Side-chain recognition between a minibinder and a Bet v I family protein

The target is a Bet v I/major latex protein domain-containing protein from Kingdonia uniflora. Its binding site combines a long C-terminal helix, bearing both lysines and hydrophobic side chains, with a neighbouring short helix, loops and strands.

Target sequence: MGVITHTNELSCSVAPSRMFTAMFLDAPNLMPKLMPDTIKSVEILEGDGGAGSVVQINFSAGPFKYIKHRTDFIDKENFICKYSLIEGELLGDKFECISHEVKLEPTSHGGCIVKMKAHFHCKGDVKINEEEMKAGQEKGEKMQKVIEAYLIKHPEVYA

Starting 63-residue minibinder: ESIFERILNMDEEEIMAAANEIDDDELIFAAFQFLRSTSYNSEGFDRFLDIFMEEIERRQEEQ

In silico complex, binder last:
Amino acid sequence: MGVITHTNELSCSVAPSRMFTAMFLDAPNLMPKLMPDTIKSVEILEGDGGAGSVVQINFSAGPFKYIKHRTDFIDKENFICKYSLIEGELLGDKFECISHEVKLEPTSHGGCIVKMKAHFHCKGDVKINEEEMKAGQEKGEKMQKVIEAYLIKHPEVYA
Amino acid sequence: ESIFERILNMDEEEIMAAANEIDDDELIFAAFQFLRSTSYNSEGFDRFLDIFMEEIERRQEEQ
């Protein structure tokens, strides 16, 4: 049983407090509003949204019916969030879970650098090639860029 | 009918034309929906997403 770790960082022109709020603190309310044709509902199964919380996201379209995330750690002051995908068709027969660590580091010009680590906890002797890992990273980067674009277009949101 | 549902029935040239014609909010909205629905497994839809992302970036550079 192995753990494959990938790291990435990407610059963001939006203040870290706004970006952190969109990505982690208010995502359960924001994402269904932005994706009403693909997100059917968001259910809080355990907790209040902080550490230890479990959230189920149900989809009405796309390749997966649902996913469950557990929030492992949140530090709002330092913009650190750790969370795990613990259940869902995305895990397939390859992964026991996928844990993430994200930190937003403020820059001197008002934006931030989004630093990400992903830990893929593999079942058995699963092999993941570099092309698959790169494809997954690119999807995450695209999601970040679209969130950034939304916040740029709507400067009042989480201001 | 959402722009997302319209896009599912378009070819690449139609997508490029649509991206150029729609307003910023519709473009961003469609990109979010497309990201979620095509994540992980669809090379064709990845190209469509890239077209939308390129237009978003272009408009932001004009500001």
């Amino acid at each position: 049983m192995g753990v494959i770790t990938h790291t990435n960082e990407l610059s963001c022109s939006v203040a870290p407090s706004r970006m952190f709020t969109a990505m982690f603190l208010d995502a359960p309310n924001l994402m269904p509003k932005l994706m009403p044709d693909t997100i059917k509902s968001v259910e809080i199964l355990e907790g209040d949204g902080g550490a230890g919380s479990v959230v189920q996201i149900n989809f009405s379209a796309g390749p997966f019916k649902y996913i469950k995330h557990r929030t492992d750690f949140i530090d709002k002051e330092n913009f650190i969030c750790k969370y795990s995908l613990i259940e869902g068709e995305l895990l397939g027969d390859k992964f026991e879970c996928i844990s993430h660590e994200v930190k937003l580091e403020p820059t001197s010009h008002g934006g931030c650098i989004v630093k990400m680590k992903a830990h893929f906890h593999c079942k058995g002797d699963v092999k993941i090639n570099e092309e698959e890992m790169k494809a997954g990273q690119e999807k995450g980067e695209k999601m970040q860029k679209v969130i950034e674009a939304y916040l740029i277009k709507h400067p009042e949101v989480y201001a | 009918e959402s722009i997302f549902e319209r896009i599912l029935n378009m070819d690449e040239e139609e997508i490029m034309a649509a991206a150029n014609e729609i307003d910023d909010d519709e473009l961003i909205f469609a990109a979010f929906q497309f990201l979620r629905s095509t994540s992980y497994n669809s090379e064709g839809f990845d190209r469509f997403l890239d077209i939308f992302m390129e237009e978003i970036e272009r408009r932001q550079e004009e500001q």

All structures and binding effects described here are computed, and none has been tested by experiment.

The binder initially lays its third helix across the site. Its I28, F29, F32 and L35 meet hydrophobic target residues, Q33 hydrogen-bonds to the target loop at D37 and T38, and D24 and D25 reach target K153 and H154. Acidic residues of the fourth helix pair with target K139, K142 and K145. Each mutant is compared with the parent sequence, the best design up to that point. Substitutions always refer to the binder.

The mutant F32->W/I56->N is predicted to be strongly deleterious. No reliable complex emerges. In the parent sequence, F32 fills a hydrophobic hollow lined by target L34, M35, M143, V146, I147 and Y150, while I56 only grazes target A149. Tryptophan may be too large for the hollow, or asparagine may unsettle the fourth helix; the effects cannot be separated.

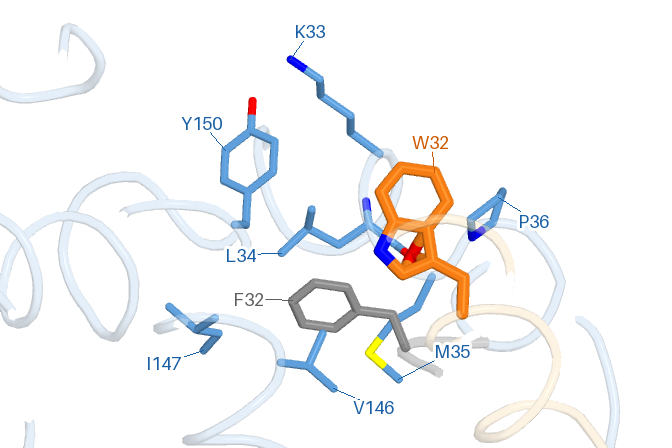
F32->W near target L34, M35, V146, I147 and Y150, with the old side chain gray, the new one orange and target residues blue. Each close-up shows one of several predicted models, with close polar atoms joined by dashes; some don't hold up in repeat predictions, and the text doesn't count them.

With F34->L, the modelled interface improves greatly, and this mutant becomes the parent sequence. Neither side chain makes a lasting contact with the target. Elsewhere, binder F4 gains target D37 and binder Q60 leaves target A149. These shifts hardly explain the gain, which may arise from the binder's internal packing.

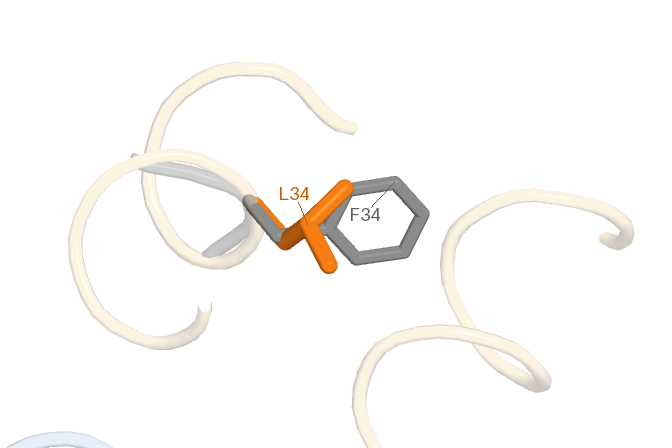
F34->L, with no target residue near enough to be drawn.

L35->V/D46->E/Q63->N is predicted to be beneficial and is carried forward. The shorter valine, in the third helix, keeps target K142 and M143 but releases V146. The longer glutamate, in the fourth, forms salt bridges to both target K139 and K142, where aspartate reached only K139. The terminal residue 63 stays clear of the target. No single substitution can be credited.

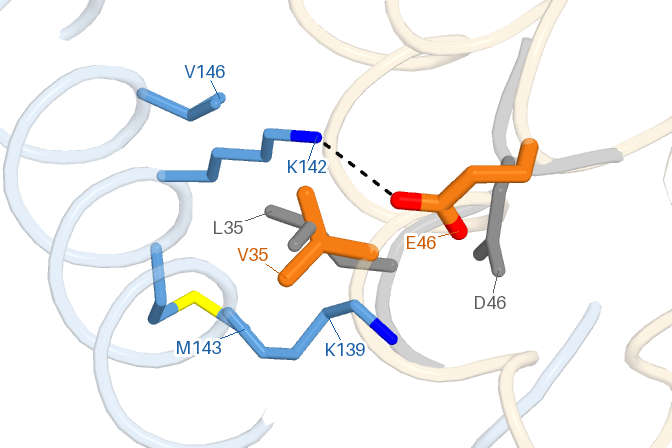
L35->V and D46->E beside target K139, K142, M143 and V146.

Under R36->V the modelled interface deteriorates, and the parent sequence is retained. Arginine rests against target M35, T38 and M143, whereas valine meets M35 and F59. Binder S2 and I3 also lose contacts with target D37. Arginine's long aliphatic stem may cover this surface better than a short branched group.

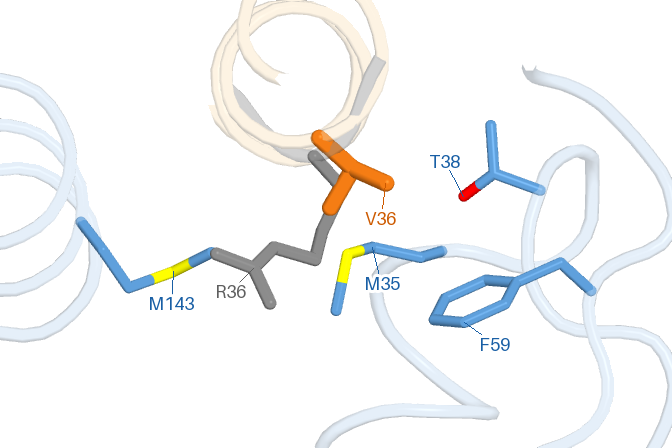
R36->V among target M35, T38, F59 and M143.

The pair S2->T/F32->A is predicted to be beneficial, giving a new parent sequence. Threonine lies against target D37 as serine did. Alanine gives up the ring's extensive packing and only brushes target L34, M35, M143 and V146. Meanwhile, binder Q33 gains a hydrogen bond to the backbone of target T38, and binder T38 gains one to target K139. A smaller residue may let the helix settle differently, although the threonine could also contribute.

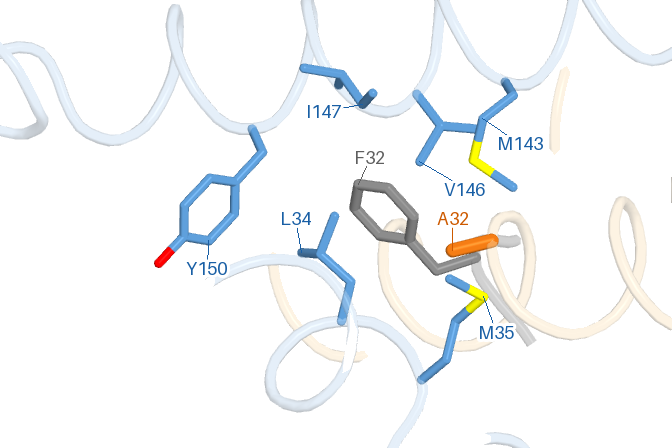
F32->A facing target L34, M35, M143, V146, I147 and Y150.

S37->E/T38->S/S39->M, further along the third helix, is predicted to be neutral, so the parent sequence stands. Glutamate comes only faintly into contact with target T38. Serine 38 leans on target K139 without threonine's hydrogen bonds, and methionine reaches target L90 and K139, more than serine 39 did. The added packing may offset the lost polar contacts.

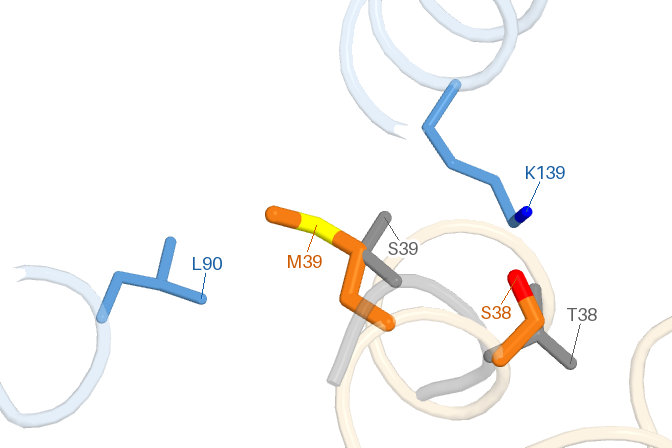
S39->M and T38->S near target L90 and K139.

Q33->R makes the modelled interface deteriorate sharply and is discarded. Glutamine packs against target M35 and D37 and hydrogen-bonds to the backbone of D37 and T38, as well as to the T38 side chain. Arginine replaces these bonds with a salt bridge to D37, which binder T2 and I3 no longer contact. Charge pairing appears a poor replacement for a compact amide that both donates and accepts hydrogen bonds.

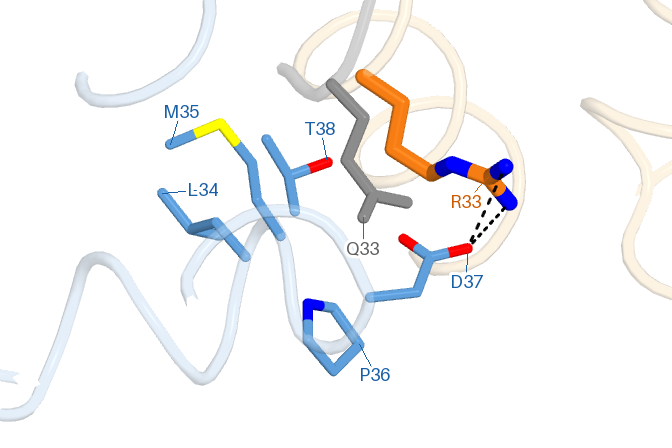
Q33->R against target L34, M35, P36, D37 and T38.

For S37->E/T38->S, the modelled interface is essentially unchanged, and the mutant is not kept. Glutamate again skims target T38, while serine loses the hydrogen bonds to target K139. Binder E5 approaches the like-charged target D37, but binder T2 gains a hydrogen bond there. The bonds made by binder T38 thus seem dispensable even without methionine at 39.

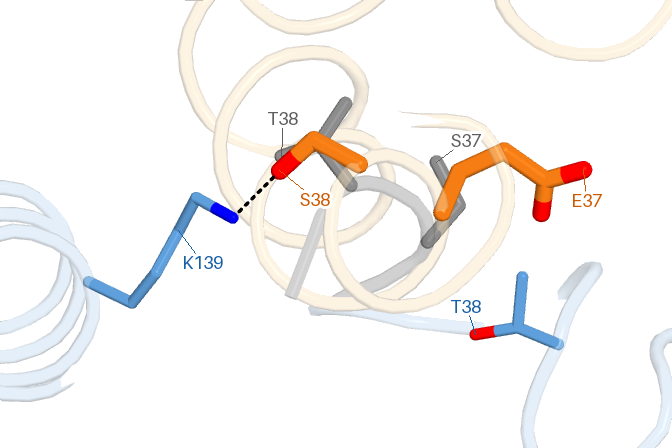
T38->S and S37->E beside target T38 and K139.

S39->M alone is also predicted to be neutral and is not adopted. Methionine lies against target K139, which serine scarcely reached, and binder N41 picks up target P63. Packing against a flexible lysine probably offers little reward.

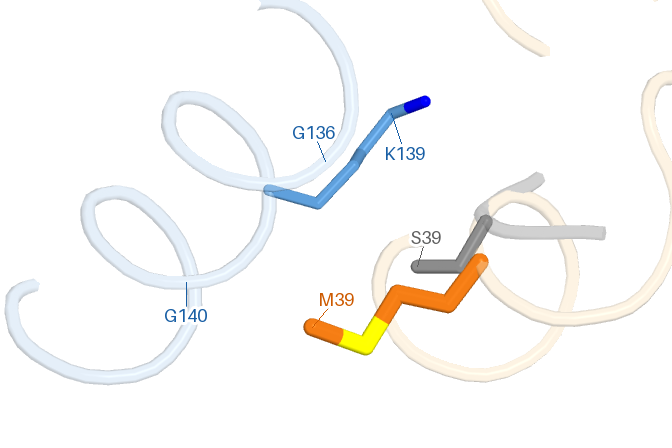
S39->M near target G136, K139 and G140.

In Q33->K/T38->S/L49->F, the modelled interface deteriorates severely, leaving the parent sequence in place. Lysine loses glutamine's hydrogen bonds and just brushes target D37, and serine 38 detaches from target K139. Phenylalanine, in the fourth helix, adds target V146 to leucine's contact with K142. Since serine 38 was tolerated before and arginine 33 was not, lysine is the likeliest cause, though phenylalanine is untested alone.

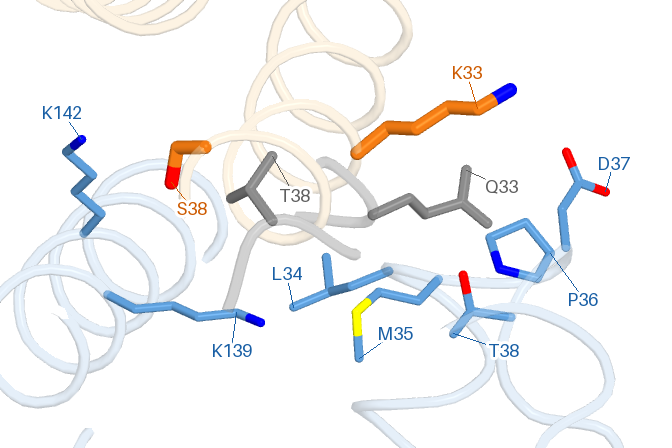
Q33->K and T38->S with target M35, D37, T38, K139 and K142.

The reversion E46->D is predicted to be neutral, and glutamate stays. In this background, either acid forms a salt bridge with target K139 alone. Length appears unimportant here, which suggests that the earlier gain accompanying D46->E may owe more to the other substitutions.

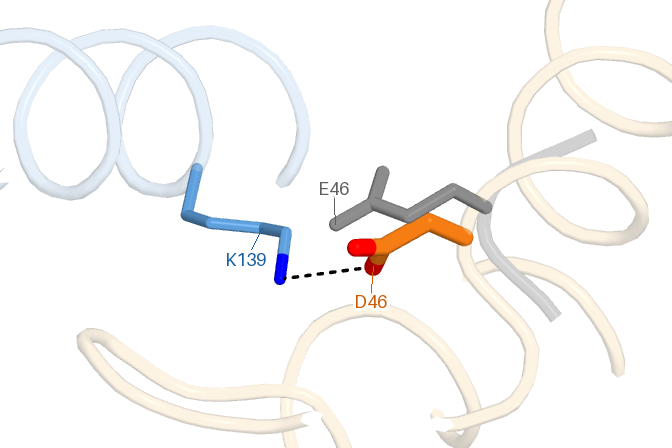
E46->D opposite target K139.

D25->A/V35->L/E46->T is predicted to be strongly deleterious and is dropped. The model cannot place this binder with confidence. Alanine cannot make aspartate's hydrogen bond to target H154, threonine cannot make glutamate's salt bridge to target K139, and leucine adds bulk where valine meets target K139, K142 and M143. Any of these could contribute.

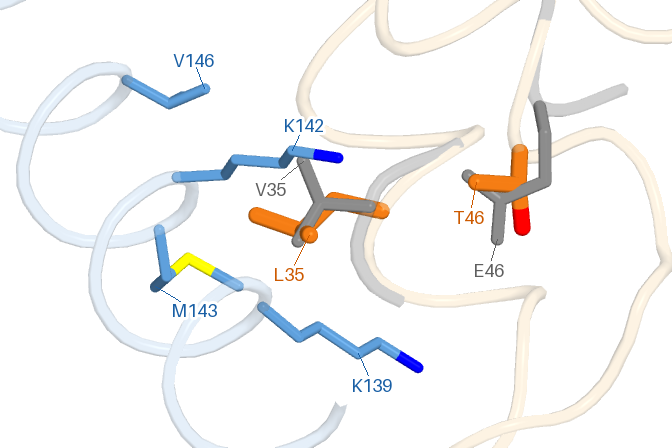
V35->L and E46->T near target K139, K142, M143 and V146.

F29->K/R36->V/Q60->I leaves the modelled interface about level with the parent sequence, which is retained. Lysine keeps the ring's contact with target L34 but exchanges Y150 for P36. Valine holds target M35 while losing T38 and F59. Isoleucine, late in the fourth helix, settles on target K145, A149 and I152, where glutamine made only glancing contact. Valine 36 was deleterious alone, so this new packing may compensate, or the intervening changes to the parent sequence may soften its cost.

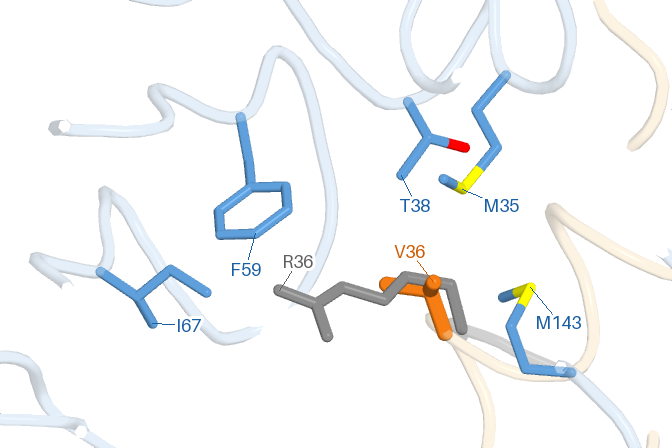
R36->V with target M35, T38, F59, I67 and M143.

In the first helix, I3->L is predicted to be neutral and is not carried forward. Isoleucine contacts target D37 through packing and a backbone hydrogen bond; leucine does neither. Binder Q33 gains a hydrogen bond to D37, so this edge of the interface seems able to rearrange at little cost.

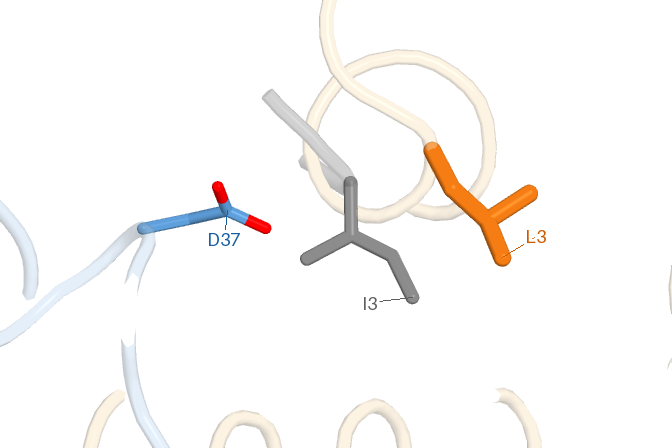
I3->L beside target D37.

With D25->H the modelled interface deteriorates markedly, and aspartate is kept. At the start of the third helix, aspartate hydrogen-bonds to target H154, which histidine scarcely reaches. A small carboxylate probably suits H154 and the adjacent target K153 better than a larger, mostly uncharged ring. Loss of this bond may also have contributed to the result for the mutant containing D25->A.

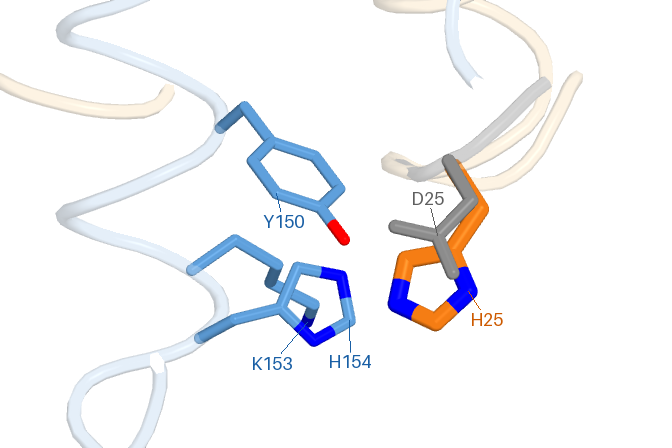
D25->H near target Y150, K153 and H154.

I28->V is predicted to be neutral, and the parent sequence remains. Both branched side chains rest on target A149 and Y150, so the extra carbon of isoleucine seems unnecessary for covering this patch.

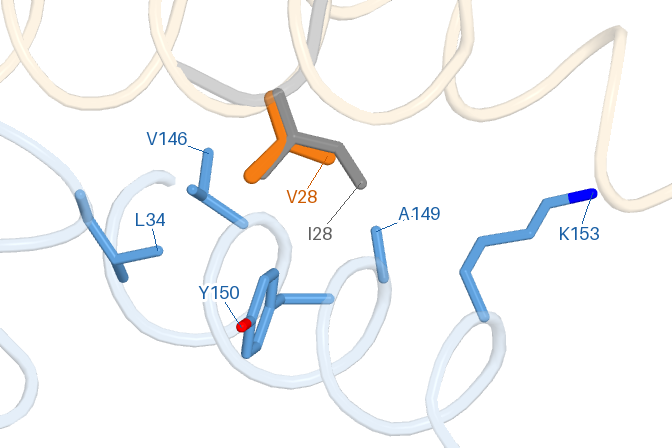
I28->V facing target L34, V146, A149, Y150 and K153.

The mutant F29->E/Q33->R is predicted to be strongly deleterious and is set aside. Glutamate abandons the ring's contacts with target L34 and Y150 for P36. Arginine again trades glutamine's hydrogen bonds for a salt bridge to target D37, and binder T2 and I3 withdraw from that residue. Arginine alone caused a large decline, so the effect of glutamate is unresolved.

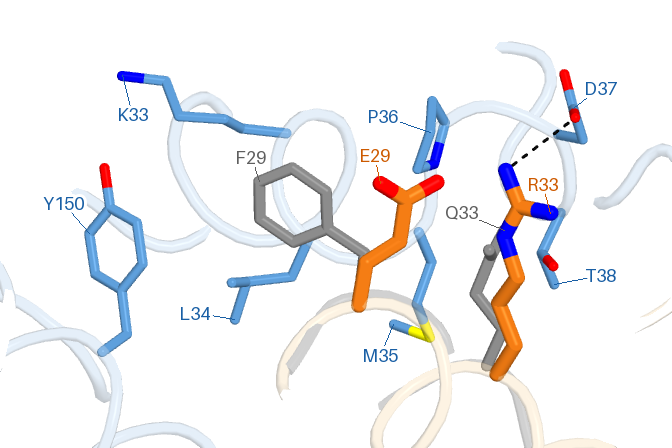
Q33->R and F29->E with target L34, P36, D37, T38 and Y150.

D23->S/T38->S makes no appreciable difference to the modelled interface and is not kept. Loop residue 23 has no persistent target contact in either form. Serine 38 once more forfeits the hydrogen bonds to target K139, with no evident penalty.

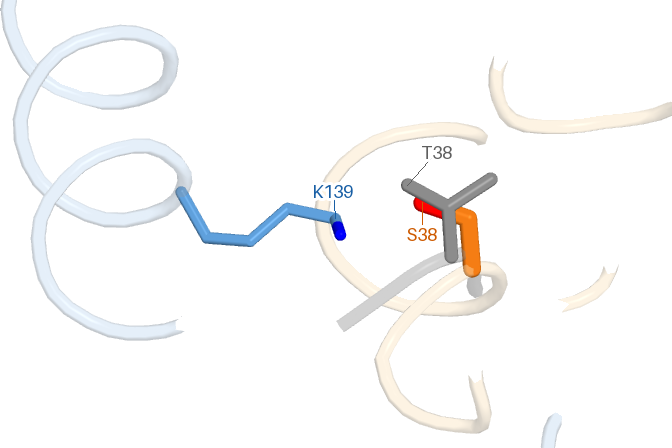
T38->S next to target K139.

The best design carries S2->T/F32->A/F34->L/L35->V/D46->E/Q63->N. Its interface is modelled with confidence and is predicted to be much better than the starting one.

Final sequence: ETIFERILNMDEEEIMAAANEIDDDELIFAAAQLVRSTSYNSEGFERFLDIFMEEIERRQEEN

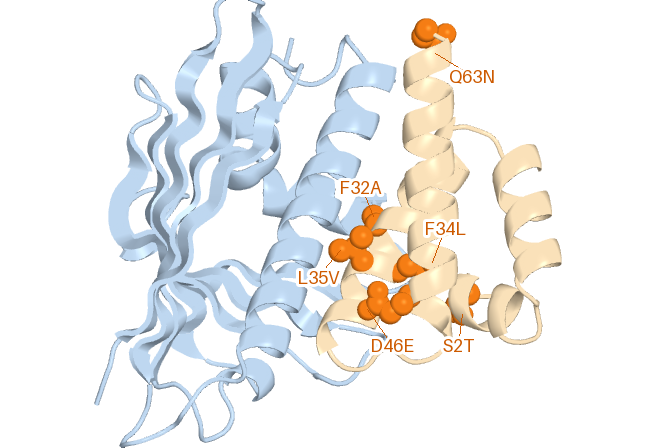
The final complex, with the target pale blue, the binder pale orange and the side chains that differ from the start as orange spheres.

The predictions favor a binder with well-matched polar groups on either side of a modest hydrophobic face. The clearest preferences are glutamine at 33, bonding to the target loop at D37 and T38, and aspartate at 25, bonding to target H154. Between them, the favored design places a branched aliphatic residue at 28 against target A149 and Y150, alanine at 32 and valine at 35, although the last two were introduced only alongside other substitutions. Leucine is favored over phenylalanine at 34 despite lying outside the interface, and arginine over valine at 36 when changed alone.

Either acid serves at binder position 46, opposite target K139. Binder D24 and D50 pair with target K153 and K142, and Y40, L49 and M53 add packing, but their individual importance is untested. Positions 3, 23 and 37 to 39 tolerate the substitutions tried. The predictions argue against a positive charge at 33, even with target D37 nearby, against replacing aspartate 25, and, less certainly, against enlarging the ring at 32.